Scientist: The target is the reductase component of bacterial 4-hydroxyphenylacetate 3-monooxygenase: MPELSQIQKDFRSAMAHLPAAVNVVTTDGPHGRVGITVSAVCSVTDSPPTVLVCVNQGSATHDIFRNNGEICINVLSGEHEELARHFSGATKVPMEERFGWDIWEKDAGSVPVLRDALVKIVGRISDRSIQGSHSVIFVQVDRIEVQEERDSLVYFKRQFHRLSVTPELVAV

The starting minibinder is: EPLTEEEQELLDDLMDYFFEQGVGGDNDDKFAANIEAYMSPEDRALFRAARRRNPDADWEDVFAAFLRLRRRARQ

Structure prediction before any mutation:
Amino acid sequence: MPELSQIQKDFRSAMAHLPAAVNVVTTDGPHGRVGITVSAVCSVTDSPPTVLVCVNQGSATHDIFRNNGEICINVLSGEHEELARHFSGATKVPMEERFGWDIWEKDAGSVPVLRDALVKIVGRISDRSIQGSHSVIFVQVDRIEVQEERDSLVYFKRQFHRLSVTPELVAV
Amino acid sequence: EPLTEEEQELLDDLMDYFFEQGVGGDNDDKFAANIEAYMSPEDRALFRAARRRNPDADWEDVFAAFLRLRRRARQ
Repeated sequence: MPELSQIQKDFRSAMAHLPAAVNVVTTDGPHGRVGITVSAVCSVTDSPPTVLVCVNQGSATHDIFRNNGEICINVLSGEHEELARHFSGATKVPMEERFGWDIWEKDAGSVPVLRDALVKIVGRISDRSIQGSHSVIFVQVDRIEVQEERDSLVYFKRQFHRLSVTPELVAV
Repeated sequence: EPLTEEEQELLDDLMDYFFEQGVGGDNDDKFAANIEAYMSPEDRALFRAARRRNPDADWEDVFAAFLRLRRRARQ
């Protein structure tokens, strides 16, 4: 087990209690085609539209994202729990097999876009800040699509939850 | 054999750590090496044994097997 200080343990517990949208961030280009599950996505400003994504520098995907320079942030719907597990590395399905599934837009241009994502944000990396183990990657947004009728996948208390605002959630 | 409540909490913490750190696995050996870097020599040996015994299992099941071996080793 990793040996963590008390403040690191408290931090992990605190973050597990912060409900977070779950995303798969994807790229393709001269340096390869990869994706990774992250919860660390945040709006920065709308002038110009900018989000940030945090990626571990130790991940095999990190330099591929940085060097390709264009990414899609695929905000996941509640139906995508298993997809989130695949792109987190929790399953043993190889990366290229995942991109062979019939879930990606056929005409998406240069980066993979998840067809049934709740939100699709395509952009270019405009800046990067190194913070300990992670890069904070700033993405200037080029294109957005929102699938307003889809629900959300949320990570809370170390479990995935399906979040919807429809009347059926009230009946439970 | 089911995990104890404490073991289940450790499993959940470990899986959350890897999700939050963005350590996506496109290579099983690299993923295993990242995990092993944070283990004592004794825990590392038990983790490797759990992995050998469960070559086709998803990582959550490998971790559960590791925790069961660790419990037995500490008795």

All structures and outcomes here are computed predictions, not measurements.

Does F19I, in the binder's first helix, gain or lose affinity? The starting design has no reliable placement on the target, so F19 has no assignable contacts.

Colleague: Neither, by prediction. The binder's placement stays uncertain, and the starting design remains our template, the best design so far.

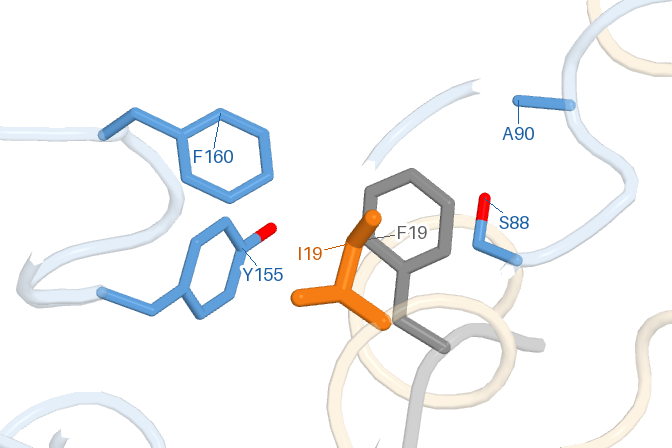
F19I is shown with the old side chain in gray, the new one in orange, and target S88, A90, Y155 and F160 in blue. Dashes in these pictures mark polar contacts in a single prediction; only those that persist from model to model count as bonds in the text.

Scientist: Evaluate Q21Y in the same helix, where Q21 likewise has no defined partners.

Colleague: There is no discernible effect on predicted affinity. Adding this aromatic ring doesn't settle the binder onto a site, so the template stays.

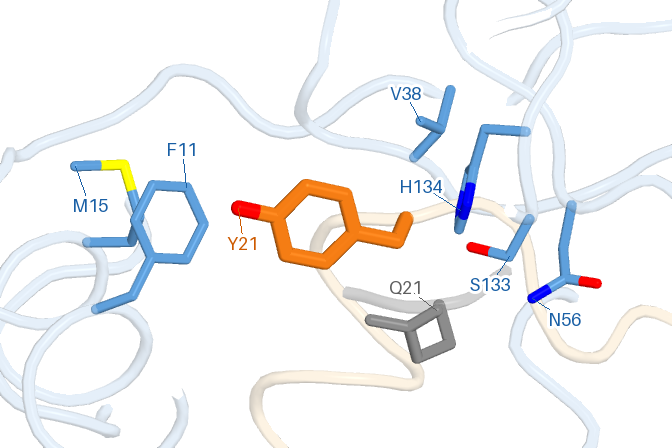
Q21Y is shown with target M15, N56, S133 and H134.

Scientist: Assess whether E20Q damages binding. The contacts of this first-helix glutamate are also undefined.

Colleague: It doesn't; predicted binding is stable. Q20 rests against target Y155, but removing the charge brings no clear benefit, and we keep the template.

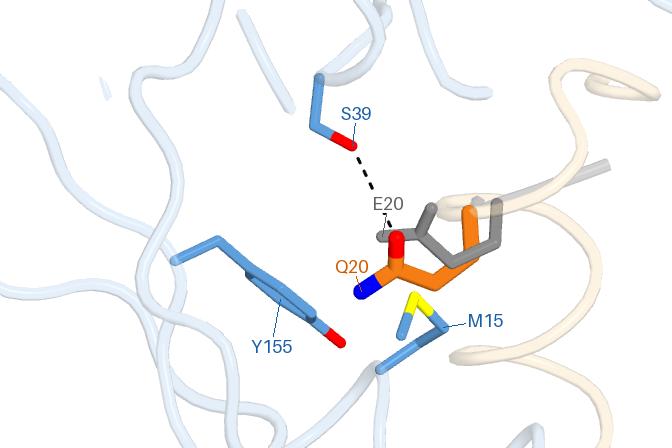
E20Q is shown with target M15, S39 and Y155.

Scientist: True or false: Y17F/V23L binds less tightly than the template. Neither Y17 in the first helix nor V23 in the following loop has established contacts.

Colleague: False; it is predicted to bind more tightly and becomes the template. F17 lies against target P2 and R12. L23 meets target N56 and G58, and its backbone hydrogen-bonds to S59. More hydrophobic side chains may help seat the binder, though neither substitution can be credited alone.

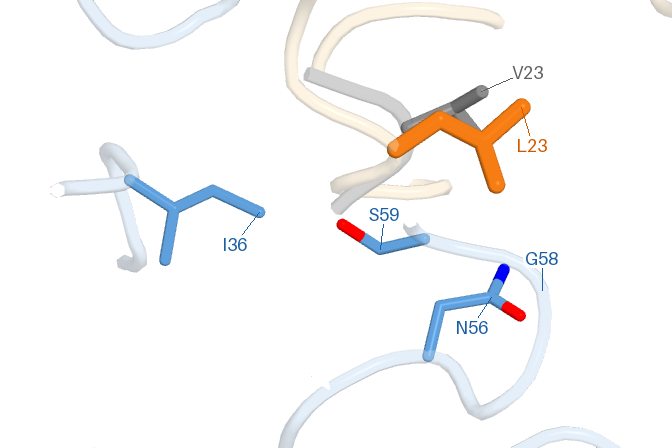
V23L is shown with target I36, N56, G58 and S59.

Scientist: Does A49Q gain or lose affinity? A49, in the binder's third helix, makes no lasting contact with the target.

Colleague: It loses predicted affinity. Q49 doesn't engage the target either, but binder F19 loses its contact with target F160. The effect seems indirect, perhaps because alanine supports the helix better.

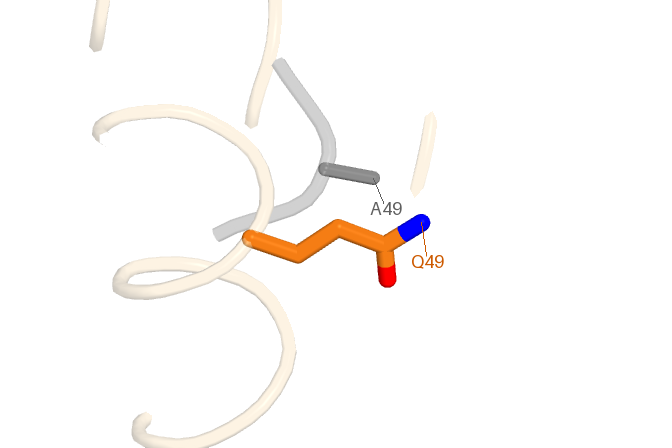
A49Q is shown with no target residue close enough to draw.

Scientist: What is the effect of D58N? This binder loop aspartate touches target T91 and hydrogen-bonds to the backbone of K92.

Colleague: Predicted affinity decreases. N58 still touches T91 but loses the hydrogen bond, while the backbone of binder A57 bonds to target K92. The charged carboxylate is probably a better acceptor for the target backbone than the amide.

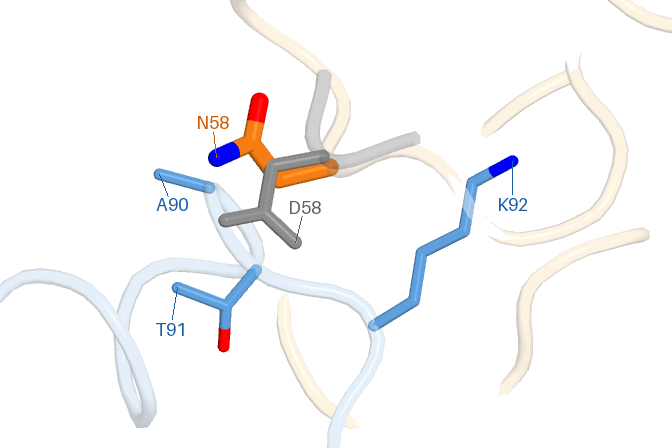
D58N is shown with target A90, T91 and K92.

Scientist: Does F31H damage binding? F31 sits in the binder's second helix without a persistent target partner.

Colleague: It does; modelled binding suffers. H31 reaches target G89, but binder F17 loses target P2 and R12, and binder F19 loses target S88. F31 may support the fold that positions the first helix, a role less suited to polar histidine.

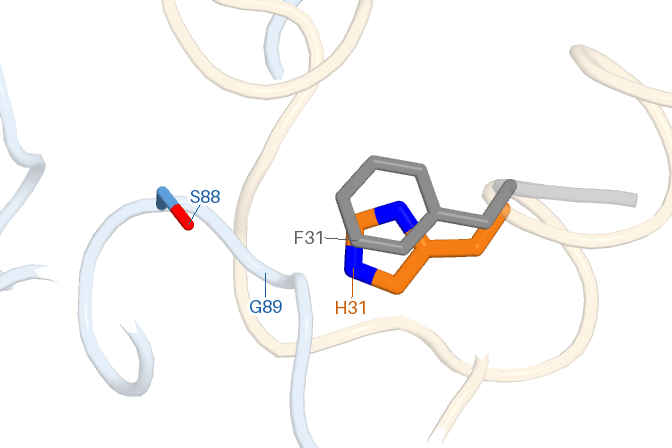
F31H is shown with target S88 and G89.

Scientist: True or false: L14Y/A45E weakens binding. L14, in the first helix, nestles against target M1 and P2, while A45, in the third, has no regular target contact.

Colleague: True, predicted binding is far weaker, and the binder no longer has a dependable placement. Tyrosine may be too bulky beside the target's N-terminus, or glutamate may disturb the third helix; the pair doesn't separate these possibilities.

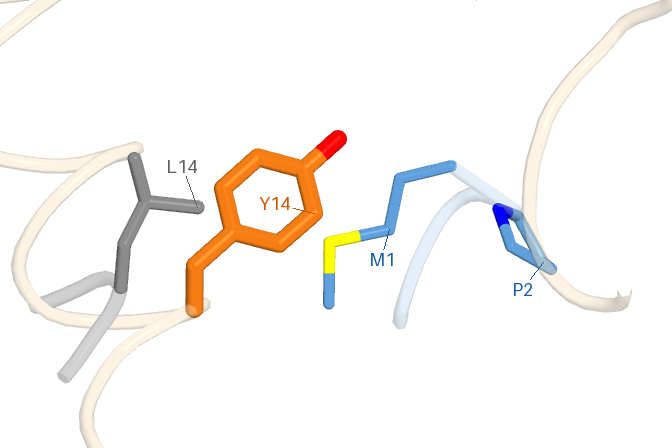
L14Y is shown with target M1 and P2.

Scientist: Is affinity gained or lost with Y38S? Y38, in the binder's second helix, leans on target P2.

Colleague: The prediction is a loss. S38 keeps P2 and forms a backbone-to-backbone hydrogen bond with target M1. However, binder L10, F17 and L23 lose target M1, P2 and G58, respectively. The large ring may hold the surrounding interface in place.

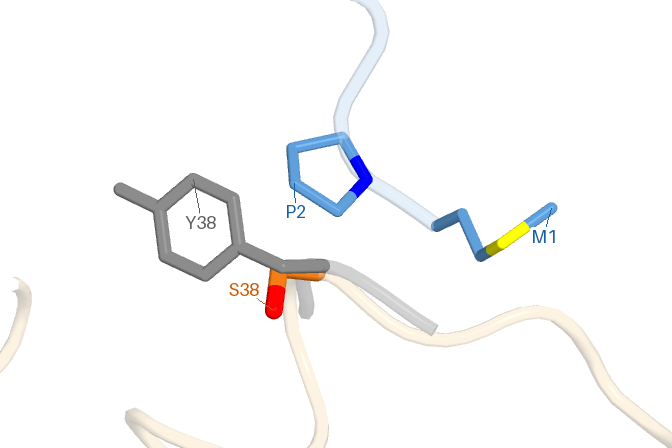
Y38S is shown with target M1 and P2.

Scientist: Evaluate E20R/K30L. In this template, E20 only grazes target R12, S39, H134 and Y155, while K30, in the second helix, hydrogen-bonds to the backbone of target G58.

Colleague: Computed affinity decreases. R20 contacts target M15 and Y155 and bonds to the M15 backbone. L30 touches target A60, but its side chain cannot replace lysine's hydrogen bond. That loss, or a positive charge near target R12, could outweigh the new contacts.

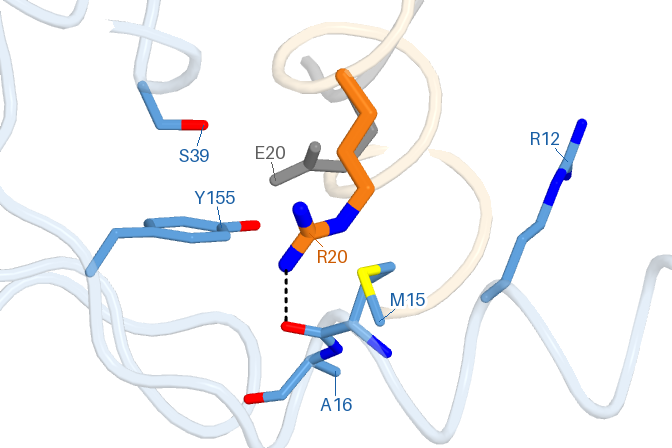
E20R is shown with target R12, M15, S39 and Y155.

Scientist: Assess whether L23H/D56T harms binding. Both are binder loop positions: L23 contacts target N56, G58 and S59, and D56 just brushes target K92.

Colleague: It does; binding is expected to suffer. H23 holds no stable target contact, while T56 still brushes K92. Binder D28 and D58 also lose their bonds to that lysine. Losing leucine's nonpolar fit is a plausible cause, although D56T may contribute.

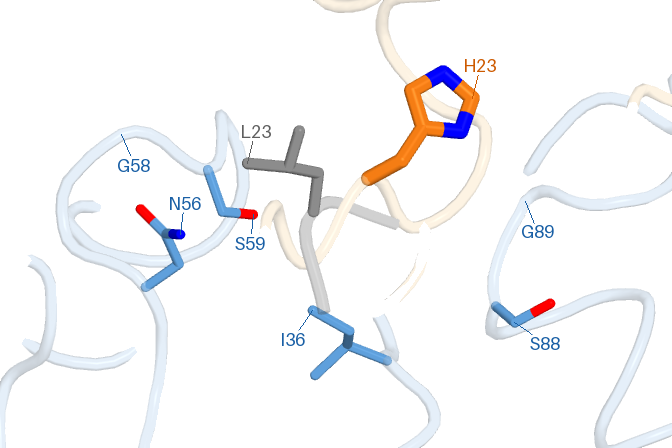
L23H is shown with target I36, N56, G58 and S59.

Scientist: True or false: N27D binds less tightly than the template. N27 is a binder loop residue with no sustained target contact.

Colleague: False; predicted binding is tighter, and this variant becomes the template. D27 has no sustained contact either, but binder D13 gains a salt bridge and a backbone hydrogen bond with target R12, and binder D26 bonds to the backbone of target A60. Aspartate may favor a useful loop shape, though the contacts don't establish how.

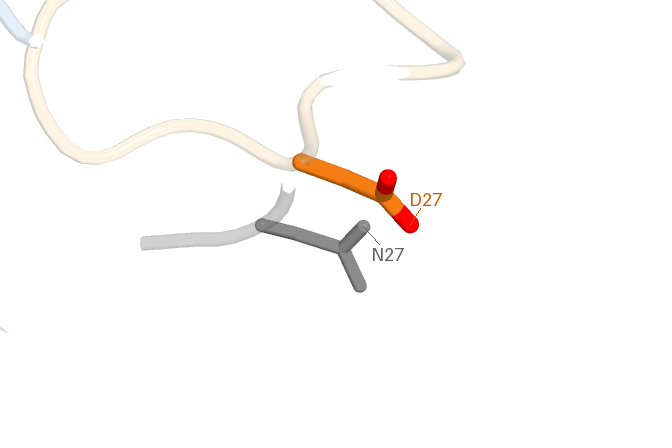
N27D is shown with no target residue near enough to draw.

Scientist: Does F17I gain or lose affinity? F17, in the binder's first helix, now sits against target P2, L4 and R12.

Colleague: It loses affinity in the prediction. I17 maintains none of those contacts, and binder L10 and L14 lose target M1. The shorter, branched side chain probably cannot span the surface that the flat ring covers.

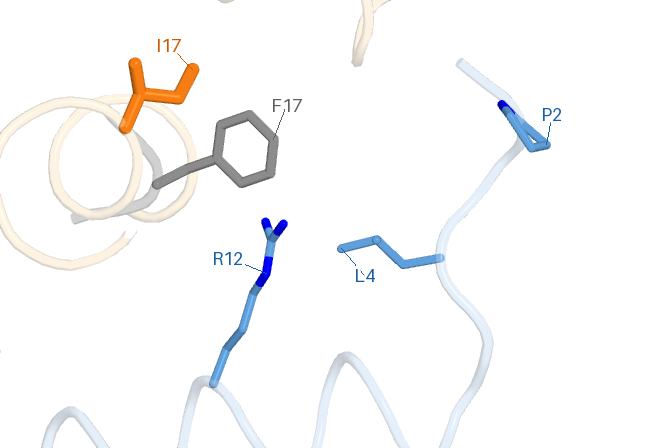
F17I is shown with target P2, L4 and R12.

Scientist: How does G24N/W59L affect affinity? Binder loop residue G24 skims target I36, S59, T61 and F87 through G89. W59, in the fourth helix, rests on target A90, and their backbones share a hydrogen bond.

Colleague: Predicted affinity decreases sharply. N24 contacts target I36 and S88 and bonds to the F87 backbone, and L59 keeps both A90 interactions. Yet binder D13 and D16 lose their salt bridges to target R12. A side chain at position 24 may displace the binder, or losing tryptophan may loosen its fold.

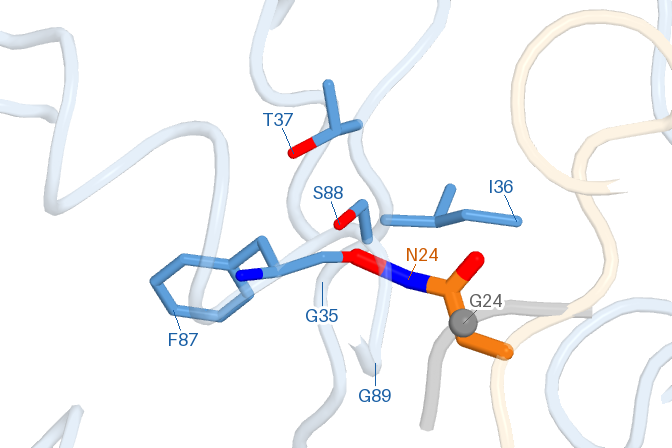
G24N is shown with target I36, F87, S88 and G89.

Scientist: Does E20V damage binding? E20, in the binder's first helix, now forms a salt bridge with target R12.

Colleague: It doesn't; predicted binding improves, and V20 is carried forward. Valine only lightly touches target M15 and Y155, and binder D13 and D16 also give up their bridges to R12. In exchange, the backbones of binder Q21 and G24 bond to target H134 and S59, respectively, and binder D26 meets target M95. A compact nonpolar residue may let the neighboring backbone settle closer. Glutamine's lack of benefit fits that idea, though it comes from an earlier template.

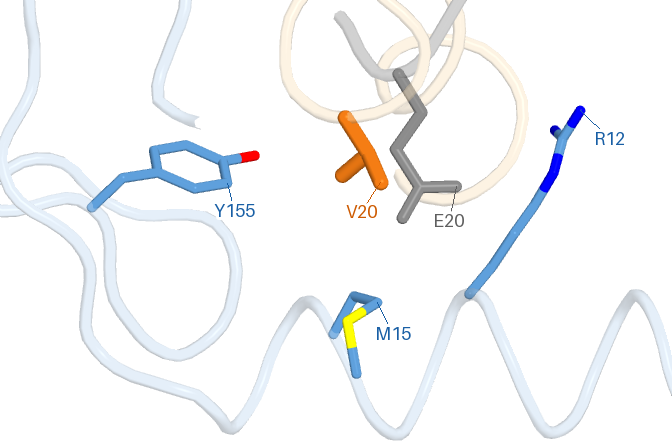
E20V is shown with target R12, M15 and Y155.

Scientist: Which design is best overall?

Colleague: The one carrying Y17F/E20V/V23L/N27D, which has a well-defined modelled interface and is predicted to bind far better than the start: EPLTEEEQELLDDLMDFFFVQGLGGDDDDKFAANIEAYMSPEDRALFRAARRRNPDADWEDVFAAFLRLRRRARQ

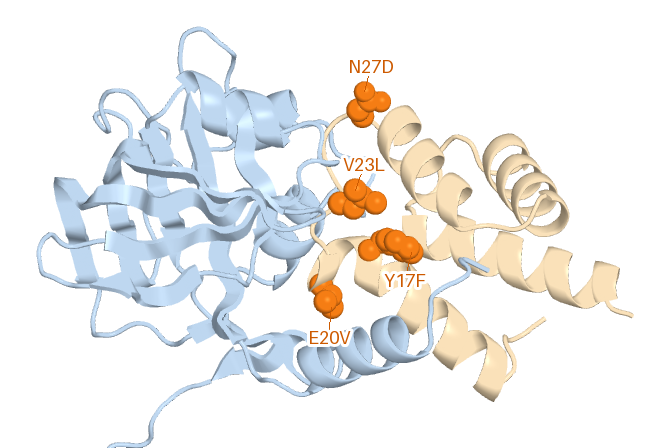
The whole final complex is shown with the target in pale blue, the binder in pale orange, and side chains that differ from the start as orange spheres.

Scientist: What does this target want from a binder?

Colleague: The predictions favor nonpolar and aromatic cover for the target's N-terminal M1, P2 and L4, supplied by binder L10, L14, F17 and Y38. The rings at 17 and 38 both outperform their smaller replacements. Binder F18, F19 and W59 cover the region around target S88 to A90, with F19 also reaching Y155 and F160.

Near target N56 to S59, they favor a binder loop with leucine at 23 and glycine at 24, although the evidence for each comes from paired substitutions. Small, nonpolar V20 and acidic D27 appear to help indirectly. Other binder aspartates supply polar anchors: D13 and D16 pair with target R158, D28 pairs with target K92, and D58 bonds to that lysine's backbone.

The predictions argue against neutralizing binder D58 or making F31 and A49 more polar, even though those two lack lasting target contacts. Above all, they disfavor L14Y/A45E and G24N/W59L. A new local contact can come with losses elsewhere, so judge each substitution by the whole interface.